Client: What surface does my nanobody cover on its target, a Streptomyces acyl carrier protein?

The target is: MNGITEEVTEFLTAALRRPIGPDDDYFALGLADSLFALELVTFVEERFSFTVEVEDLDLDSFRTATRITEFVLRKTGSGRLTETHDQGA

The starting binder is: EVKLVESGGGLVQPGGSLRLSCAASGFTSGDWFSGWYRQTPGKQRDLVADIANDGSTIYGDSVKGRFTISRDNTKNTVYLQMNSLKPEDTAVYYCARLARGSGRLTLYWGQGTQVTVSS

Predicted structure:
């Protein structure tokens, strides 16, 4: 599991107070509303040090931890300092 | 100045219908979510309905099948059609809009409109 994905799933699990796997669509499950969406974007912006722009606000990018990871990698230019370095440690 | 104005609340008999409106003004960009929350005395605000900018909808469990959220982007207005109303739907209904203001993504709230379903 990607280190970003692991961090995002841990955030989702804590914030939603139930286990959330990497590909669980917590919006489709009715677990996430505007209040949660704000909390989620705030977490992503602060943890990964970038601004989510208006053009980036679509539900598909935030539906799962895997999708958020893909989004983060695109916005940070993959290879920025937030990348998990060694999976075999 | 950003503003959300709710209308359409009131007193209705059980089984009746109401339509709430939330007109938005002063926003310079679109929203990600717009929706409705409700609050009864002594409780937290509960989700009623949310609609995302792609048209996806989310409903609170207690209102599924009875309430419908919709939006008219040309009027910057979000609607809540409430059918088959029950006494437990009695609450203050708040419009909410999740949008980027002058800086950060922010959740904006209206002042609320009372809905009372007579028992």
């Amino acid at each position: 599991m990607n280190g970003i994905t692991e961090e995002v799933t841990e955030f989702l699990t804590a914030a939603l107070r139930r286990p959330i796997g990497p590909d669980d669509d917590y919006f489709a499950l009715g677990l996430a509303d505007s209040l949660f969406a704000l909390e989620l974007v705030t977490f992503v912006e602060e943890r990964f040090s970038f601004t989510v722009e208006v053009e980036d606000l679509d539900l598909d990018s935030f539906r799962t931890a895997t999708r958020i990871t893909e989004f983060v990698l695109r916005k940070t230019g993959s290879g920025r300092l937030t990348e998990t370095h060694d999976q075999g440690a | 100045e950003v503003k959300l104005v709710e209308s359409g609340g009131g007193l209705v008999q059980p089984g009746g219908s109401l339509r709430l409106s939330c007109a938005a003004s002063g926003f310079t960009s679109g929203d990600w979510f717009s929706g409705w929350y409700r609050q009864t005395p002594g409780k937290q605000r509960d989700l009623v309905a949310d609609i995302a900018n792609d048209g996806s909808t989310i409903y609170g469990d207690s209102v599924k099948g009875r309430f419908t959220i919709s939006r008219d982007n040309t009027k910057n207005t979000v609607y809540l059609q409430m059918n088959s109303l029950k006494p437990e739907d009695t609450a203050v209904y708040y419009c909410a809009r999740l949008a980027r203001g002058s800086g950060r993504l922010t959740l904006y709230w209206g002042q609320g409109t009372q809905v009372t379903v007579s028992s």

Consultant: It covers a largely helical patch where the target's L35, A37, L38, V41, L57, L59 and F62 offer nonpolar surface, alongside polar S34 and acidic D33, E45 and D58. All three binder CDR loops and part of its framework take part. Numbering runs sequentially along each chain, without an antibody scheme. Every structure and binding outcome here is a computed prediction, with no measurement behind it.

Client: Take each mutant against the running best, beginning with my starting binder, and keep only improvements. Is L98R favourable or unfavourable for binding?

Consultant: Strongly unfavourable, by prediction. The binder's L98, in CDR3, rests against target S34, A37 and L38, and with arginine there is no reliable bound arrangement. This mostly nonpolar spot probably cannot accommodate a long, charged side chain.

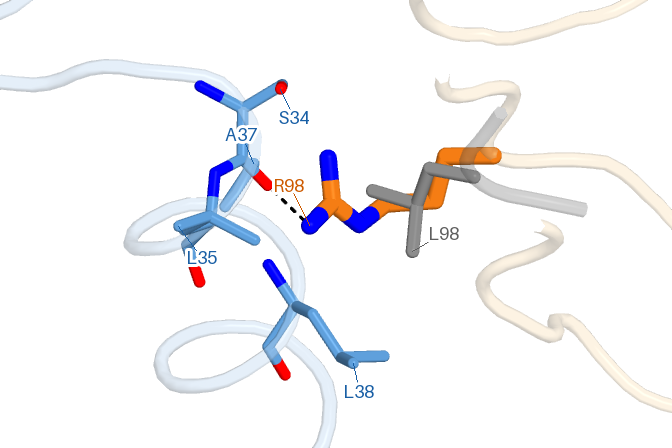
L98R beside target S34, L35, A37 and L38, with the old side chain gray, the new one orange and target residues blue. Here and below, any dashes link polar atoms that lie close in one sampled model; a bond that most other predictions lack is treated as absent in the text.

Client: Would W32Q likely compromise the binder's hold?

Consultant: Yes, the predicted hold weakens. In CDR1, the binder's W32 spreads over target A37, V41, L57, D58 and F62, whereas glutamine reaches only target V54 and L57. A slim polar amide seems a poor substitute for a ring on this greasy surface.

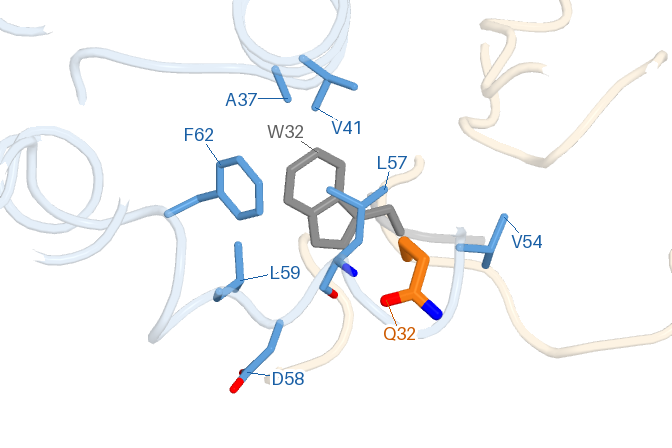
W32Q with target A37, V41, V54, L57, D58 and F62.

Client: Does D50K make the association less stable?

Consultant: Yes, far less stable in the prediction. The binder's D50, in CDR2, hydrogen bonds to both the side chain and backbone of target S34, although it lies near the like charge of target D33. Lysine might seem a natural partner for that acid, yet no dependable complex emerges. The serine bonds may matter more than the repulsion.

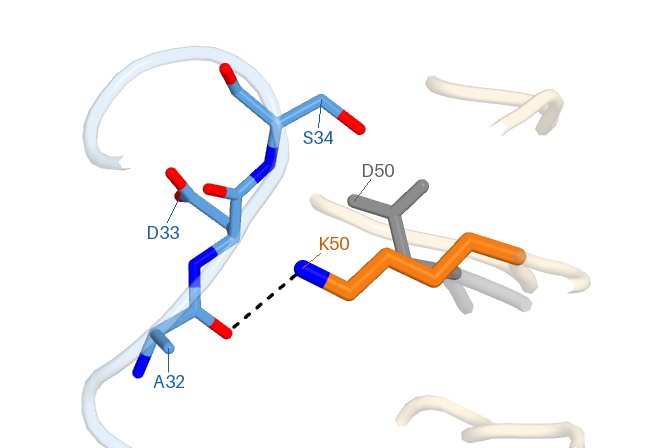
D50K near target A32, D33 and S34.

Client: Is the F33R mutant worth synthesizing if I want tighter binding?

Consultant: No, it is expected to bind worse. The binder's F33, in CDR1, lies against target F27, S34, A37 and L59. Arginine finds a hydrogen bond to the backbone of target A32 but leaves target A37 and L59, and binder Y37 loses its bond to the backbone of target L35. The new contacts apparently do not repay those losses.

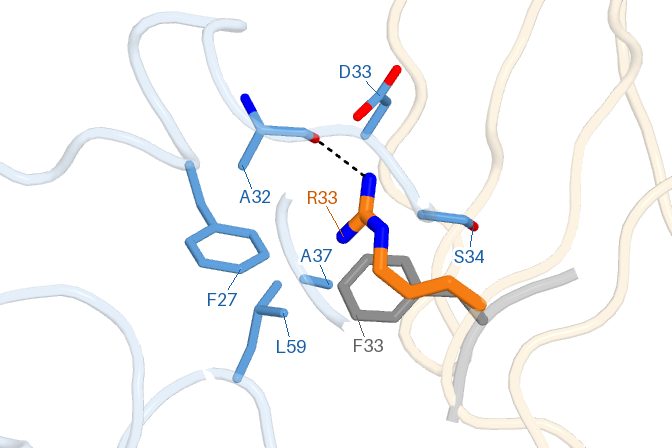
F33R among target F27, A32, D33, S34, A37 and L59.

Client: What is the net effect of W32F?

Consultant: A predicted gain in binding, so W32F enters the running best. Phenylalanine keeps tryptophan's contacts with target A37, L57 and F62, gives up target V41 and D58, and adds target L59. The smaller, wholly nonpolar ring may sit more comfortably among these hydrophobic side chains.

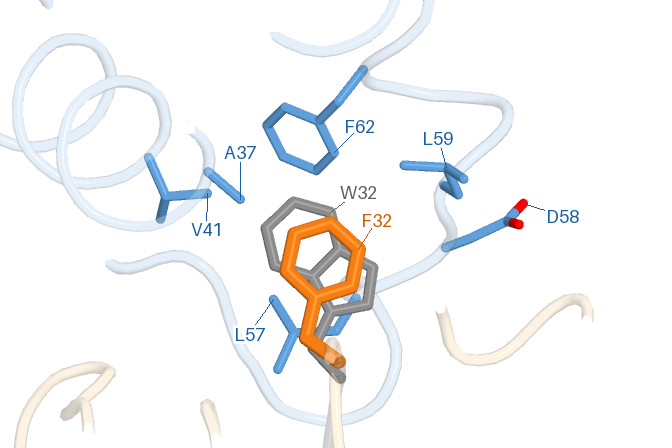
W32F with target A37, V41, L57, D58, L59 and F62.

Client: Is N53W+S56Q an upgrade over the running best?

Consultant: No, it is modelled as a large downgrade. Both edits lie in CDR2. Binder position 56 hydrogen bonds to target R63 as either serine or glutamine. Binder N53, however, bonds to the backbone of target L57, while tryptophan merely leans on target L57 and D58. That lost bond is a plausible cause, though this pair cannot separate the edits.

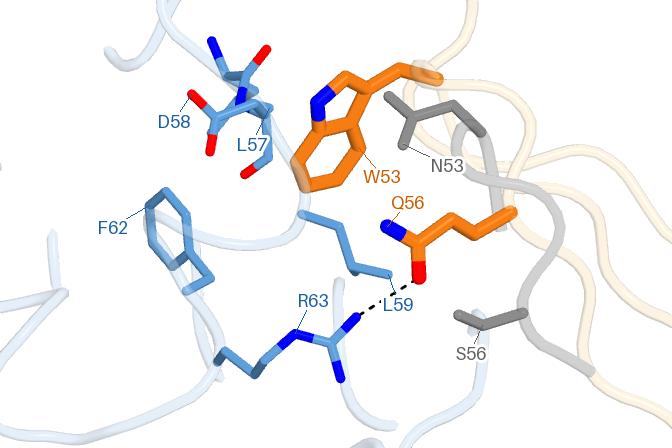
N53W+S56Q beside target L57, D58, L59, F62 and R63.

Client: Is D54R+R100L favourable or unfavourable?

Consultant: Favourable in the prediction, and both edits join W32F in the running best. In CDR2, binder D54 pairs with target R63 but sits near acidic target D60; arginine instead forms a salt bridge with target D58. In CDR3, leucine at 100 gives up a hydrogen bond to the backbone of target V52, keeps target E53 and V54, and adds target L57. Better charge matching, added nonpolar contact or both could be responsible.

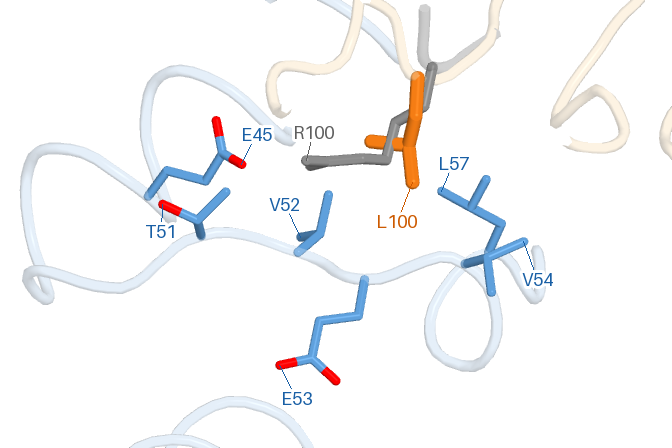
R100L with target E45, V52, E53, V54 and L57.

Client: Would R54H loosen the binder's hold?

Consultant: Yes, a looser hold is expected. Histidine still touches target D58 and also meets target L59, but a hydrogen bond replaces the salt bridge. Since histidine is mostly uncharged at neutral pH, this suggests that a positive charge is useful here.

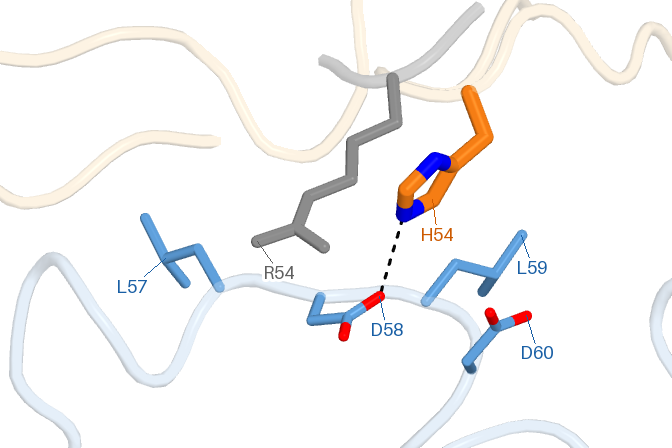
R54H near target L57, D58, L59 and D60.

Client: Does D50A destabilize the association?

Consultant: Yes, severely, according to the prediction, which yields no trustworthy placement of the binder. Alanine removes the like charge near target D33, but its methyl group cannot hydrogen bond to target S34. With a small neutral residue faring badly as well as lysine, the aspartate's bonds look important in themselves.

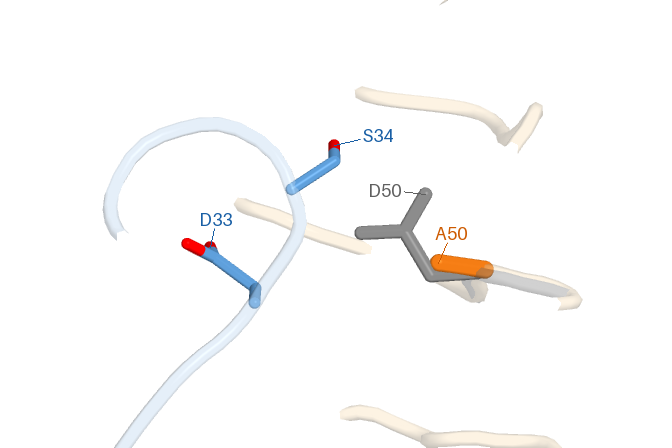
D50A laid onto the earlier design's pose, with target D33 and S34.

Client: For tighter binding, is N53S+I58L worth making?

Consultant: No, its computed binding is much worse. Serine at binder 53 loses the bond to the backbone of target L57. Also in CDR2, leucine at 58 settles against target G30 and D33, where isoleucine only grazes the surface. The salt bridge from binder R54 to target D58 disappears too. This mutant alone cannot apportion the blame.

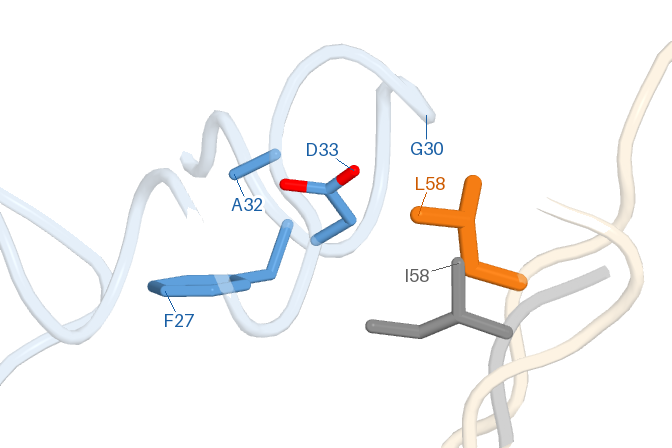
I58L beside target F27, G30, A32 and D33.

Client: What does F32Y do to binding overall?

Consultant: It brings a large predicted loss. Tyrosine hydrogen bonds to the backbone of target L57 but drops phenylalanine's contacts with target D58 and F62, while binder N53 loses its own bond to that backbone. The added hydroxyl may both shift the ring and displace a useful neighbour.

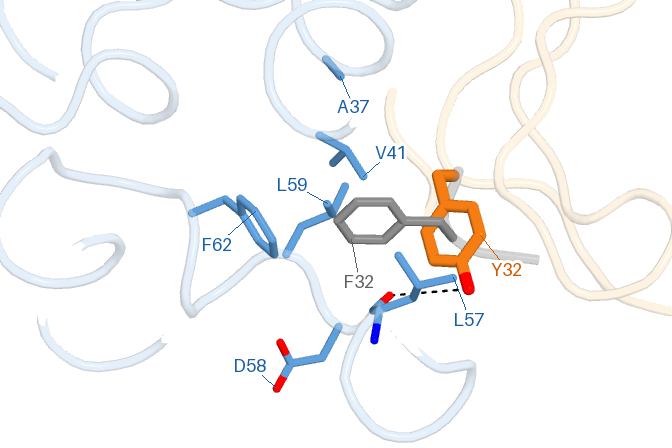
F32Y with target L57, D58, L59 and F62.

Client: Is N53S alone an upgrade?

Consultant: No, a steep downgrade is predicted. Serine only brushes target L59, the bond to the backbone of target L57 is gone, and binder F32 slips off target D58 and F62. Serine is polar but probably too short to do asparagine's job. This edit could by itself account for the N53S+I58L result.

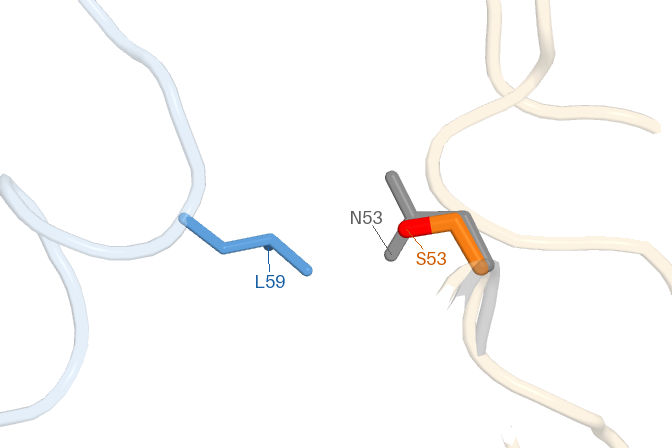
N53S near target L59, with the old binder laid onto the new pose.

Client: Is G103H+L105F favourable for binding, or unfavourable?

Consultant: Very unfavourable, as modelled. In CDR3, binder G103 skims target T51, and histidine there finds no lasting contact. Binder L105 nestles against target L38 and V41, whereas phenylalanine meets target L57 instead. Leaving that helical surface may be the cost, but replacing a flexible glycine could also disturb the loop.

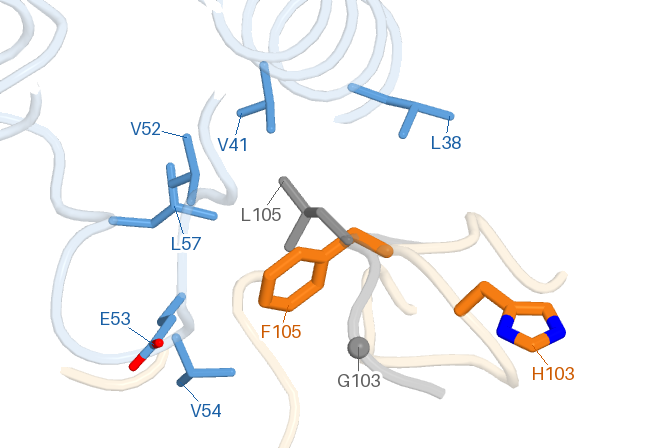
G103H+L105F with target L38, V41, V52, E53, V54 and L57.

Client: Would L107M compromise the hold on the target?

Consultant: Unlikely; the hold is predicted to tighten, and L107M is carried into the running best. Leucine at this CDR3 position touches target L35, while methionine reaches target S34 as well, perhaps because its unbranched chain is more adaptable. Binder D50 also no longer sits close to the like charge of target D33, which may help.

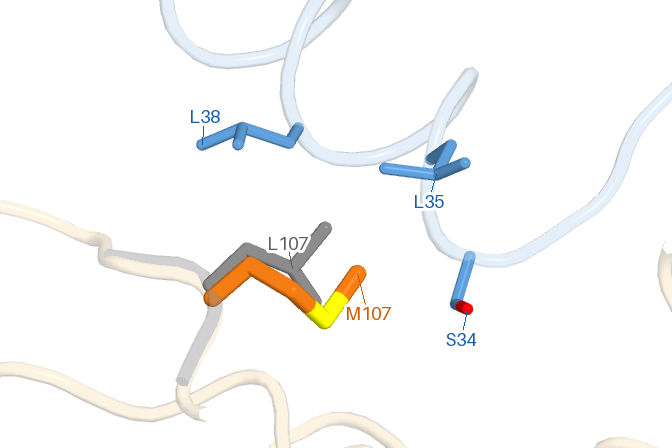
L107M beside target S34, L35 and L38.

Client: Does L105A make the complex less stable?

Consultant: Yes, its expected stability falls sharply. Alanine retains target V41 but loses target L38, and binder S56 no longer bonds to target R63. Leucine seems to have the size and shape to span these neighbouring helical turns, which neither alanine nor phenylalanine does.

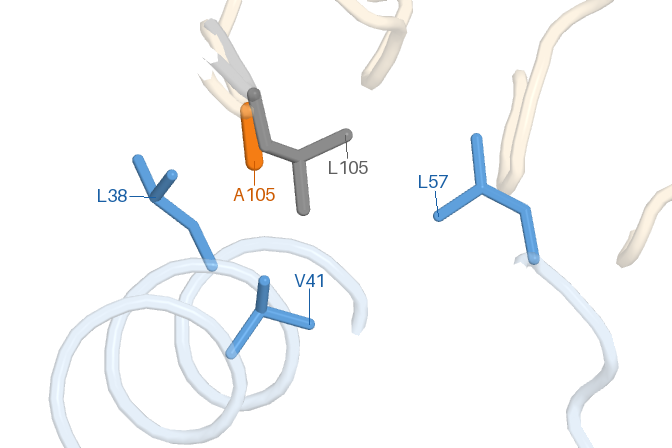
L105A near target L38, V41 and L57.

Client: Is F32E+D50S worth synthesizing for a tighter binder?

Consultant: No, it is predicted to bind far worse, with no convincing docked structure. Glutamate puts a charge where binder F32 meets target L57, D58, L59 and F62, and serine removes the carboxylate that bonds to target S34. Either edit could be damaging, and their shares are unknown.

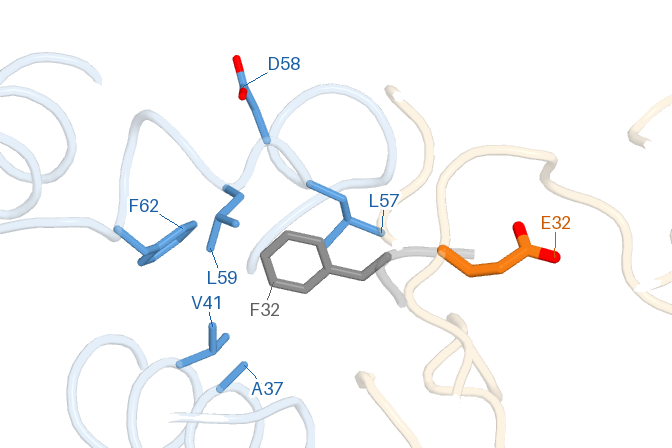
F32E laid onto the earlier design's pose, with target L57, D58, L59 and F62.

Client: With L107M now in place, what is the net effect of F32Y?

Consultant: Again a large net loss in computed binding. Of phenylalanine's partners, tyrosine keeps only target L57. Binder N53 once more loses its bond to that residue's backbone, and binder S56 lets go of target R63. The repeat suggests that the hydroxyl is poorly tolerated in either background.

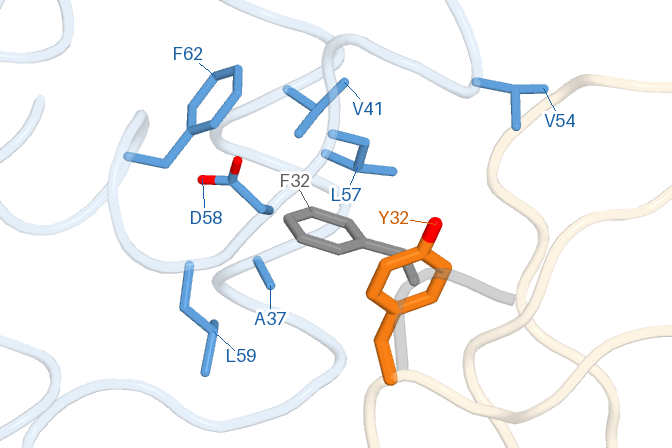
F32Y among target V54, L57, D58, L59 and F62.

Client: Does L100F improve on the running best?

Consultant: No, it is a major downgrade in predicted binding. The ring keeps leucine's contacts with target E53, V54 and L57 and adds target V52, so local contacts do not explain the drop. Elsewhere, binder R54 no longer rests against target D58, and binder S56 loses its bond to target R63. The extra bulk may nudge the binder out of position.

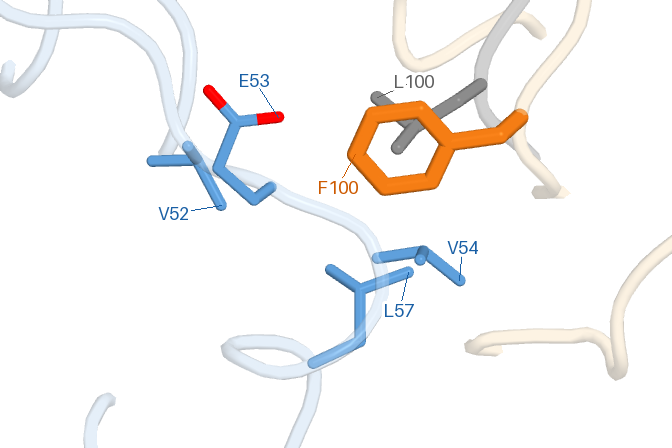
L100F beside target V52, E53, V54 and L57.

Client: Is F32V favourable or unfavourable?

Consultant: Markedly unfavourable, by prediction. Valine holds on to target L57 and L59 but misses target D58 and F62, and the hydrogen bonds from binder N53 and S56 are lost. Being nonpolar is apparently not enough at this position without the reach of a ring.

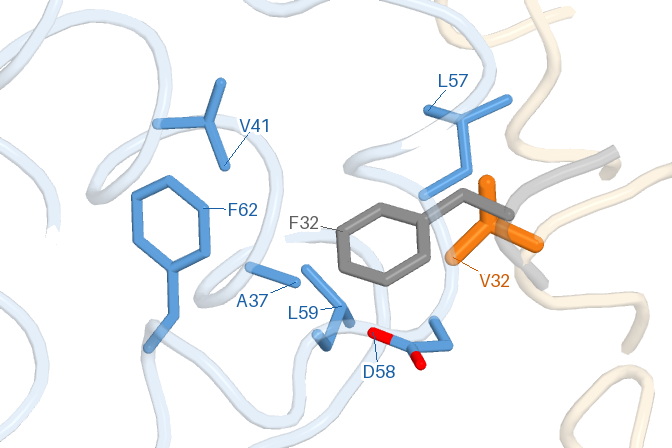
F32V with target L57, D58, L59 and F62.

Client: Which design is best overall?

Consultant: The one carrying W32F+D54R+R100L+L107M. It is predicted to bind far better than the start, and its interface is modelled with confidence.

Its sequence is: EVKLVESGGGLVQPGGSLRLSCAASGFTSGDFFSGWYRQTPGKQRDLVADIANRGSTIYGDSVKGRFTISRDNTKNTVYLQMNSLKPEDTAVYYCARLALGSGRLTMYWGQGTQVTVSS

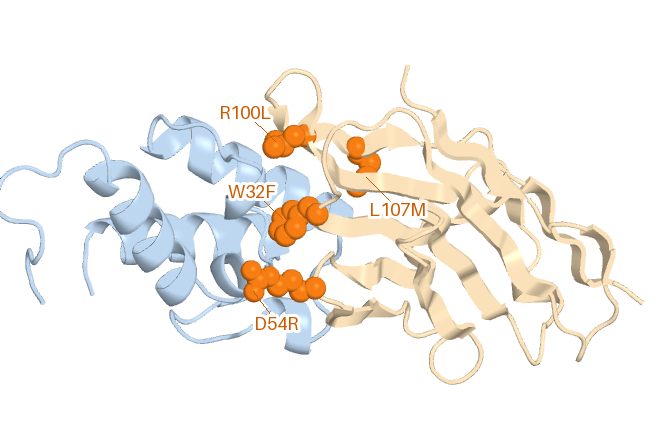
The whole final complex, with the target pale blue, the binder pale orange and side chains that differ from the start as orange spheres.

Client: So what does this target want from a binder?

Consultant: The predictions favour nonpolar side chains of well-matched size over its hydrophobic patch. In the binder's CDR1, that means phenylalanine at 32, against target L57, L59 and F62, and at 33, against target A37 and L59. In its CDR3, they favour leucines at 98 and 105 along the target helix bearing L38, and methionine at 107 over target S34 and L35. Leucine also serves at binder 100, though its gain comes only in company with D54R.

Around that core, they favour precisely placed polar groups: binder D50 bonding to target S34, binder N53 reaching the backbone of target L57, and a positive arginine at binder 54 facing target D58. Binder Y37 and S56 add hydrogen bonds, but no mutant tests either alone.

They argue against putting arginine at binder 33 or 98, shrinking L105, enlarging L100, or making position 32 polar or small. They also warn against trading away the hydrogen bonds of binder D50 or N53, even for an apparently better charge match or a larger contact surface.